Redesigning an antibody against a ribonuclease P protein

The target is the ribonuclease P protein component from Bacillota.

Target sequence: MKFTVTIKRNHEFQRLYHKGKSAVTPYLALYCRKNRRMENRLGLTVGKKVGGAVTRNRVRRRVREIYRLHEGELRPGYDIVVVARVKAAFATYRQLERSFLSLADKLGLKAREAGEP

Starting antibody Fv, with heavy (HC) and light (LC) chains each numbered sequentially: VH: EVQLQESGPSLVKPSQTLSLTCSVTGDRLKYYFQSWIRKFPGNKLEYMGYISYTGDTYYHPSLKSRISITRDTSKNQHYLQLSSVTTEDTATYYCANPLLEYWGEGTLVTVSA VL: DIVLTQSPATLSVTPGDSVSLSCRASQSIDTSLHWYQQKSHESPRLLIKYASQSMSGIPSRFSGSGSGTDFTLSINSVETEDFGMYFCQQGHDRSLTFGGGTKLEIK

Structure prediction before any mutation:
């Protein structure tokens, strides 16, 4: 990821759950809050309810890849947490991708002039 | 290999607008933050602001009323304009991508009557 | 703005010495602290990002440490090419700030 740093500490996730704006689809929940930095910060949560370790790792990998590929379409300066919901285990990649992008748009994270080739 | 090069006048009169261009070769500028930094006599560095990969800008509050950073992604260039300059704006001006380790050579701009 | 205080202002050493350069922030900046080298008539060169992450091509004698408010750049066995100015810079706030610098000079 070129413009995003990973959120690793639990209290940073909790701050977003408590104080962030949020939206949901059947597959994902997205939490965000404006930060004071140049870059975005990203956290991913895939709870045990989603499935076993293999399933959770697959979902986590796919959501991270979706973020990575669309990073240039997102406005900088936000803390973002993506929470996979139980149905994410049964979603196609395209369903997860559309879900992520619709949530980002709903929360005002999408740039008006997304990075172009 | 990415290279950044500042260009523009080296002498500007008080009350005029300072205009500088940063030209980038070796990569596409629109995928990165592009920043302007200046170094005053006495080695003090001041961050002026950026234009992001999405075209969003940020300007340091002390400069907010006088600064404009714009870009032309088709020419792989970005631009600094600083209006109403005084002798206190005399500095070496750098364009940079500090998150990605690329700095221009810098250009000295002197503001003098 | 977040103030970065670098010390000492000047550090006079003989090649082969090991040295530590200090940067202290006026508030916690987690690990969002970066180190630059600037030699005479050159542009700044990024050495260390995020307190401890060495950039590609930087000699292993350079290392960074710290978090919160106190940060250190260490140079193990200084070489003649290392003399010059060293600046720290914070990225915790998008109003980026730089320290005043430490001059590393030959004794």
């Amino acid at each position: 990821m070129k413009f995003t740093v990973t959120i690793k500490r639990n209290h940073e996730f909790q701050r977003l759950y408590h104080k962030g704006k949020s939206a949901v689809t059947p597959y994902l929940a997205l939490y965000c809050r404006k930060n004071r930095r140049m870059e975005n910060r990203l956290g991913l949560t895939v709870g045990k309810k989603v499935g076993g370790a293999v399933t959770r790792n697959r979902v986590r990998r796919r959501v991270r890849e979706i973020y990575r590929l669309h990073e240039g379409e997102l406005r900088p300066g936000y803390d973002i947490v993506v929470v996979a919901r139980v149905k994410a285990a049964f979603a196609t990649y395209r369903q997860l991708e559309r879900s992520f992008l619709s949530l980002a748009d709903k929360l005002g994270l999408k740039a008006r002039e997304a990075g172009e080739p | 290999e990415v290279q950044l090069q500042e260009s523009g006048p080296s002498l500007v009169k008080p009350s005029q607008t300072l205009s500088l261009t940063c030209s980038v070769t070796g990569d596409r500028l629109k995928y990165y933050f592009q920043s302007w930094i200046r170094k005053f006599p006495g080695n003090k560095l001041e961050y002026m602001g950026y234009i992001s990969y999405t075209g969003d800008t940020y300007y340091h509050p002390s400069l907010k009323s006088r600064i404009s950073i714009t870009r032309d992604t088709s020419k792989n260039q970005h631009y600094l304009q600083l209006s109403s300059v005084t002798t206190e704006d005399t500095a070496t001006y750098y364009c940079a991508n500090p998150l990605l380790e690329y700095w221009g050579e810098g250009t000295l701009v002197t503001v003098s009557a | 703005d977040i103030v970065l205080t670098q010390s000492p202002a000047t550090l006079s050493v003989t090649p082969g010495d090991s040295v530590s350069l200090s940067c202290r922030a006026s508030q916690s900046i987690d690990t969002s602290l970066h180190w630059y080298q600037q030699k005479s008539h050159e542009s700044p060169r990024l050495l260390i990002k995020y307190a401890s992450q060495s950039m590609s091509g930087i000699p292993s004698r350079f290392s960074g440490s710290g978090s919160g408010t106190d940060f250190t750049l260490s140079i193990n066995s200084v070489e003649t090419e290392d003399f010059g100015m060293y600046f720290c810079q914070q990225g915790h706030d998008r109003s980026l700030t730089f320290g005043g610098g430490t001059k590393l000079e030959i004794k």

All structures and binding outcomes here are computed predictions, and none comes from an experiment.

The first mutant combines HC Y53F, HC L99V and LC L96M, and ranks far worse than the starting design. Originally, HC Tyr53 lies against target Phe3, Gly72 and Pro76 and hydrogen bonds to the Leu74 backbone, while both leucines reach target Met38. The mutant yields no reliable binding pose, so the cause is unclear.

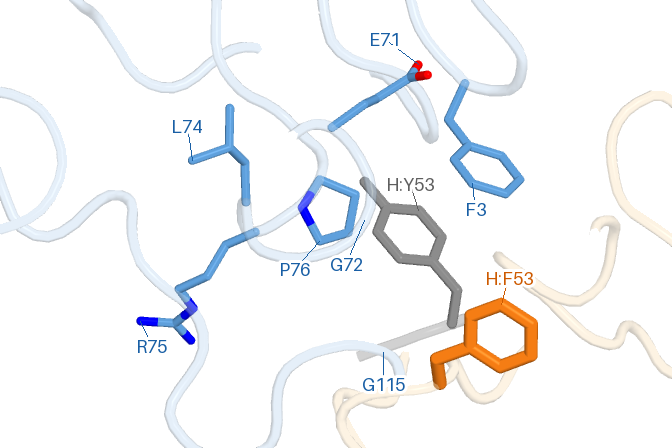
HC Y53F overlaid on the earlier pose near target Phe3, Leu74 and Pro76, with the old side chain gray, the new one orange and target residues blue. The close-ups each come from a single predicted structure, whose polar contacts are dashed; some don't hold up in repeat predictions, and the text doesn't count them.

HC Y32F with HC D56P is expected to reduce affinity. Phe32 meets target Phe3 just as the tyrosine did, but Pro56 gives up the aspartate's salt bridge to target Arg75. That lost charge pair is a plausible cause, although proline may also strain the loop.

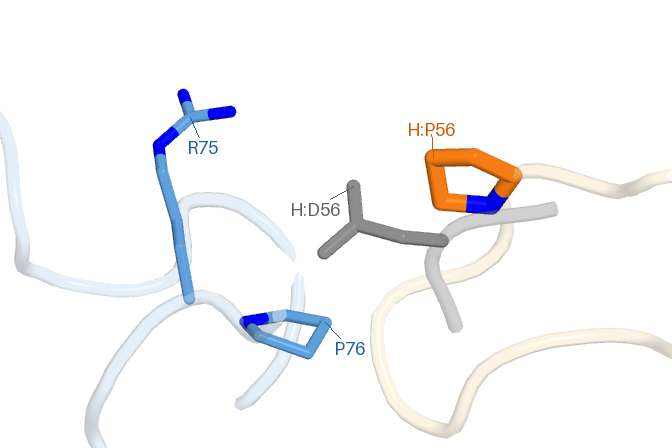
HC D56P beside target Arg75 and Pro76.

A mutant carrying HC Y31R, HC S35N and LC G91A ranks higher and becomes the working design. The new side chains contribute little directly: Arg31 loses the tyrosine's contact with target Pro117, while Asn35 and Ala91 only graze target Met38 and Arg37, respectively. The benefit may be indirect, since LC Arg94 gains hydrogen bonds to the target backbone at Asn35 and Arg36, and HC Leu99 settles against target Glu39.

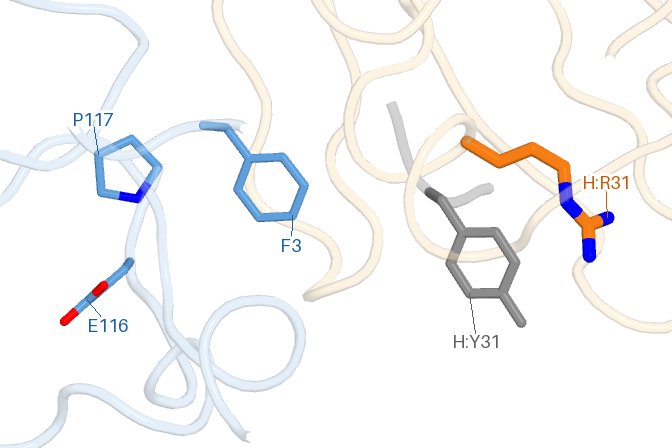
HC Y31R with target Phe3, Glu116 and Pro117.

Together, HC G55W, HC D56M and LC D93W are expected to reduce affinity sharply. Both aspartates had formed salt bridges, HC Asp56 with target Arg75 and LC Asp93 with Arg36. Their uncharged replacements still reach these arginines but cannot balance their charge, and the bulky Trp55 merely brushes target Gly115.

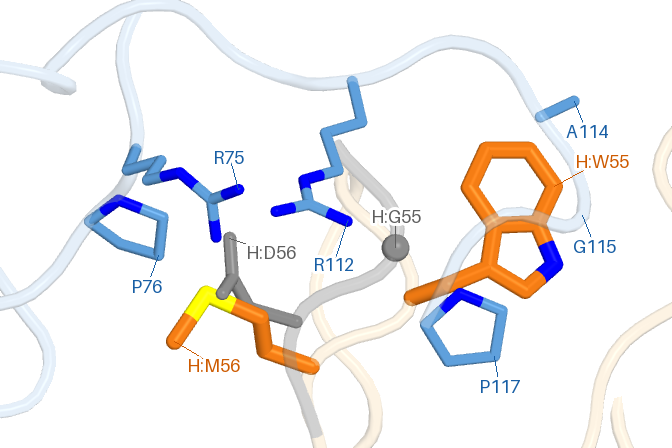
HC D56M and G55W near target Arg75, Pro76 and Gly115.

Pairing HC Y32G with LC H92Q ranks better, and both substitutions join the working design. Gln92 preserves the histidine's hydrogen bond to target Arg37. Gly32 surrenders most of the contact with target Phe3, but neighboring HC Arg31 now rests against target Glu116 and Pro117. Removing the ring may free this loop, CDR-H1, to approach the target's C-terminal tail.

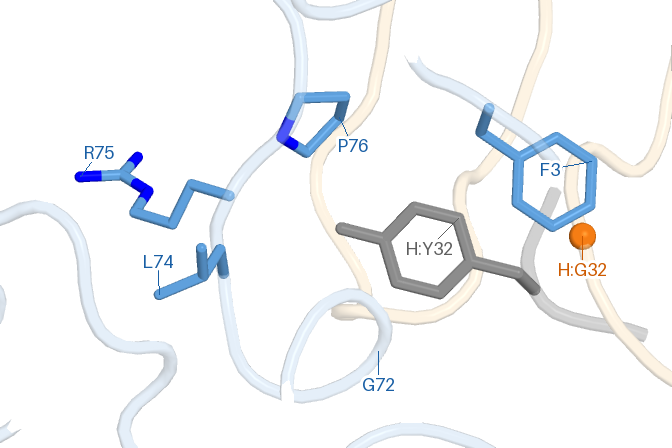
HC Y32G near target Phe3 and Pro76.

The combination of HC F33V, LC Q92E and LC R94Q ranks far lower. Phe33 had spanned target Phe3, Met38 and Pro76, whereas the shorter valine reaches only Pro76. Gln94 loses Met38 as well as the arginine's hydrogen bonds to the target backbone at Asn35 and Arg37. The pose shifts, and a new salt bridge from Glu92 to target Arg37 apparently cannot compensate.

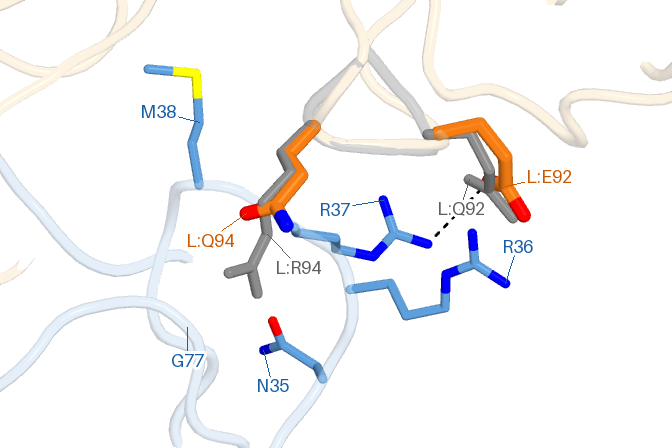
LC R94Q and Q92E alongside target Asn35, Arg36, Arg37 and Met38.

HC K30R with HC T54V leaves predicted affinity about the same, and neither is kept. Neither lysine nor arginine at position 30 holds a steady contact here. Valine, similar in shape to threonine, stays against target Ala111 but loses Pro76.

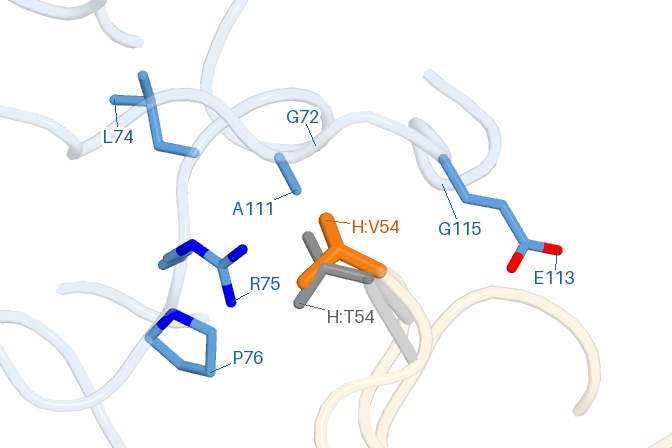
HC T54V near target Pro76 and Ala111.

With LC Y50T and LC R94G, the antibody ranks much worse and has no dependable pose. Tyr50 had hydrogen bonded to target Glu39, and Arg94 had run along the target loop from Asn35 to Met38. Shortening both side chains probably removes much of the light chain's grip.

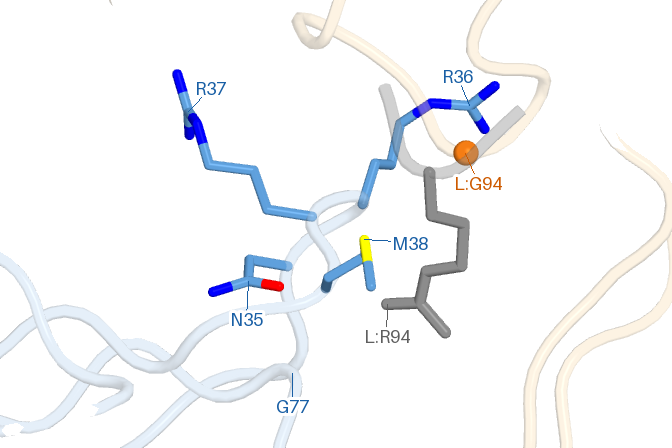
LC R94G overlaid on the earlier pose beside target Asn35 to Met38.

HC F33L, LC A91G and LC D93A together rank about level with the working design, which stays as it is. Leucine, unlike valine, reaches all three of Phe33's partners, and Gly91 remains marginal. Ala93 loses the salt bridge to target Arg36, suggesting that this bridge is dispensable, though a new one between HC Arg31 and target Glu73 could mask the cost.

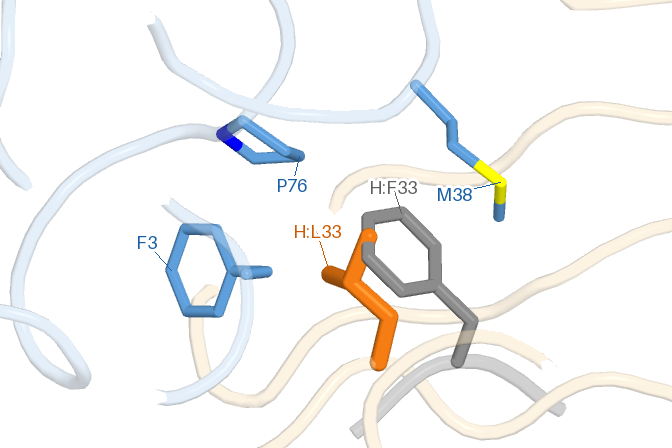
HC F33L with target Phe3, Met38 and Pro76.

Combining HC R31Q, HC S52G and LC R94H is expected to reduce affinity. Gln31 lets go of target Glu116 and Pro117, and Gly52 loses the serine's contact with Pro76. His94 keeps the backbone pairing with target Arg36 but not the hydrogen bonds to Asn35 and Arg37. The bridge from HC Asp56 to target Arg75 also disappears, so several losses may add up.

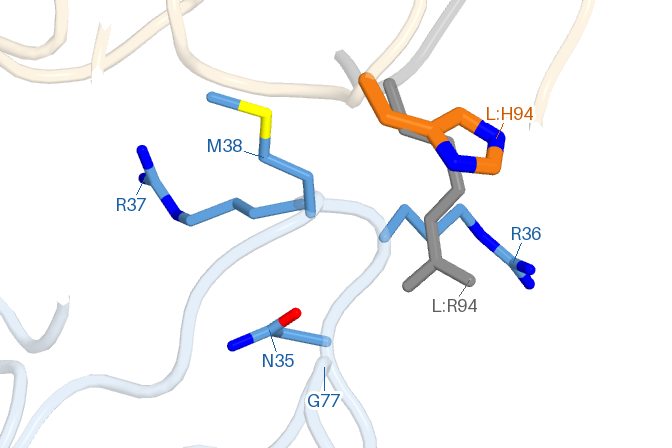
LC R94H beside target Asn35 to Met38.

HC K30R returns, now with HC P98N, and the pair is expected to enhance affinity. Both enter the working design. Where the lysine had no lasting contact, Arg30 forms a salt bridge and a backbone hydrogen bond with target Glu116, plus a hydrogen bond to the Ala114 backbone. Asn98 touches target Phe3 as proline did. Since K30R made none of these bonds alongside T54V, its fit seems to depend on the accompanying substitution.

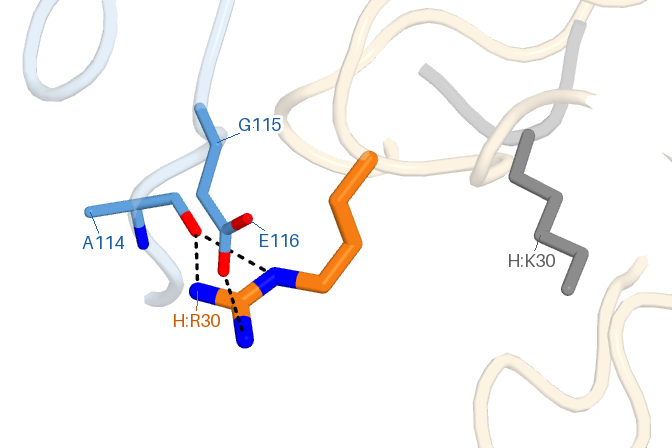
HC K30R with target Ala114, Gly115 and Glu116, the earlier binder overlaid on the new pose.

Introducing HC G32I, N35Y and S52G gives a mutant that ranks far lower, with no trustworthy pose. Gly32 and Asn35 had only skimmed target Phe3 and Met38, respectively, while Ser52 sat against Pro76. The larger side chains may crowd the site, but there are no reliable contacts to confirm it.

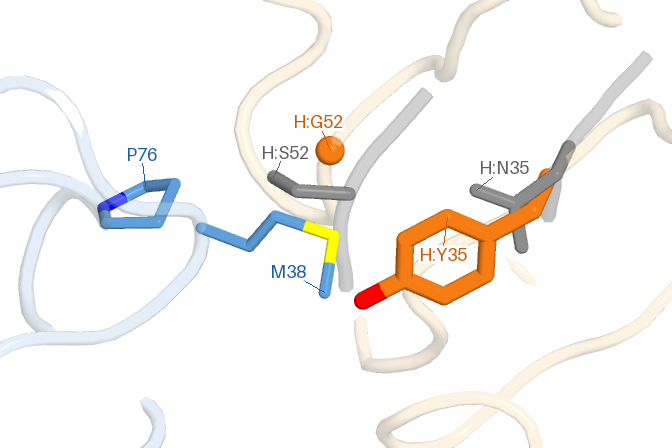
HC N35Y and S52G with target Met38 and Pro76.

HC R30M plus HC L99G ranks worse. Methionine is long but uncharged, and it only grazes the target's tail, without Arg30's salt bridge or hydrogen bonds. Glycine also removes Leu99's hydrophobic contact with target Met38, so either loss could be responsible.

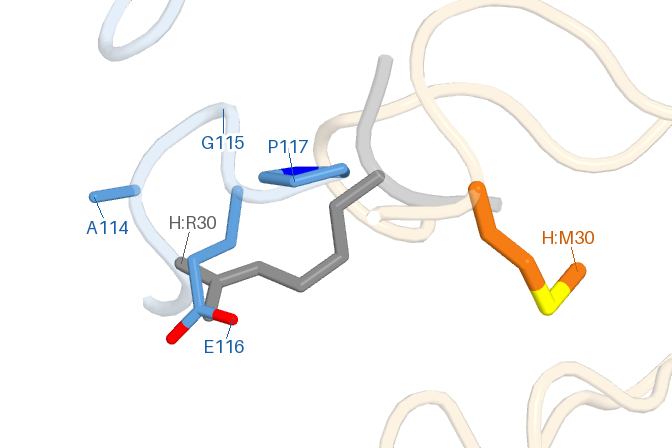
HC R30M near target Ala114, Glu116 and Pro117.

A large drop in affinity is predicted for HC R30P with HC G32L. Proline has neither a charge nor a backbone NH, and the bonds to target Ala114 and Glu116 vanish. Leu32 makes fuller contact with target Phe3 than glycine did, but HC Phe33 loses its own, suggesting that the two compete for space.

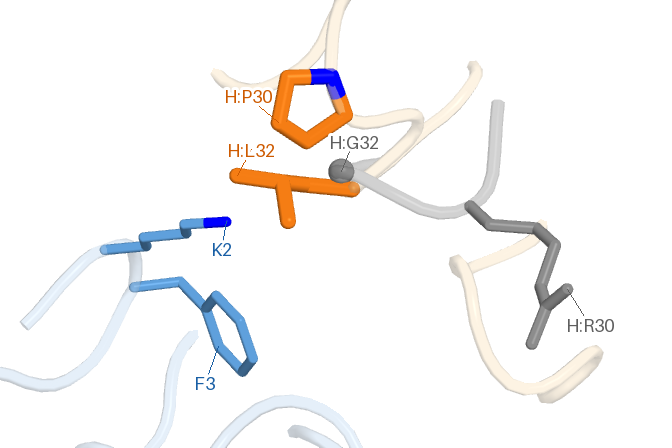
HC R30P and G32L near target Lys2 and Phe3, the earlier binder overlaid on the new pose.

HC Y50F with HC T54Q ranks much lower. The local contacts do not explain this: Phe50 still meets target Met38, and Gln54 keeps Ala111 while adding a hydrogen bond to the Gly72 backbone. Farther away, however, HC Arg30 loses its hold on target Glu116, which may outweigh the new bonds.

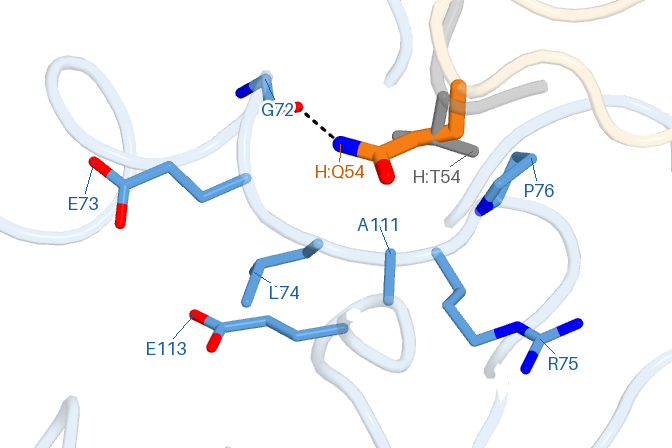
HC T54Q near target Gly72 and Ala111.

The best design overall carries HC K30R, Y31R, Y32G, S35N and P98N with LC G91A and H92Q. It ranks far better than the start and has a confidently modelled interface.

Final sequence: VH: EVQLQESGPSLVKPSQTLSLTCSVTGDRLRRGFQNWIRKFPGNKLEYMGYISYTGDTYYHPSLKSRISITRDTSKNQHYLQLSSVTTEDTATYYCANNLLEYWGEGTLVTVSA VL: DIVLTQSPATLSVTPGDSVSLSCRASQSIDTSLHWYQQKSHESPRLLIKYASQSMSGIPSRFSGSGSGTDFTLSINSVETEDFGMYFCQQAQDRSLTFGGGTKLEIK

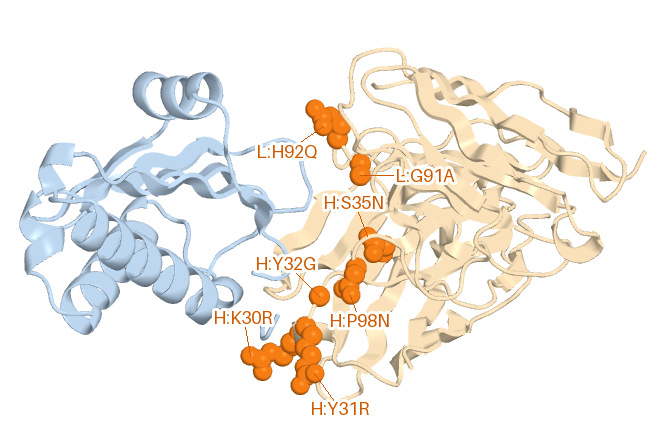
The final complex, with the target pale blue, the binder pale orange and side chains that differ from the start as orange spheres.

Although no substitution was tested alone, the predictions favor a hydrophobic center with polar anchors around it. Target Phe3, Met38 and Pro76 call for a sizeable nonpolar side chain at HC position 33, either phenylalanine or leucine, supported by HC Tyr50, Ser52, Tyr53 and Leu99 and LC Leu96. Around that center, the favored residues are aspartate at HC 56 for target Arg75, arginine at LC 94 along the loop from Asn35 to Met38, and a hydrogen-bonding residue such as glutamine at LC 92 for Arg37. The target's tail suits arginines at HC 30 and 31 near Glu116, with glycine at HC 32, while framework HC Arg71 pairs with target Glu113.

The predictions weigh against replacing HC Arg30, HC Asp56 or LC Arg94, adding bulk back at HC 32, or shrinking HC 33 to valine. They also disfavor gaining a new polar contact at the cost of an existing anchor.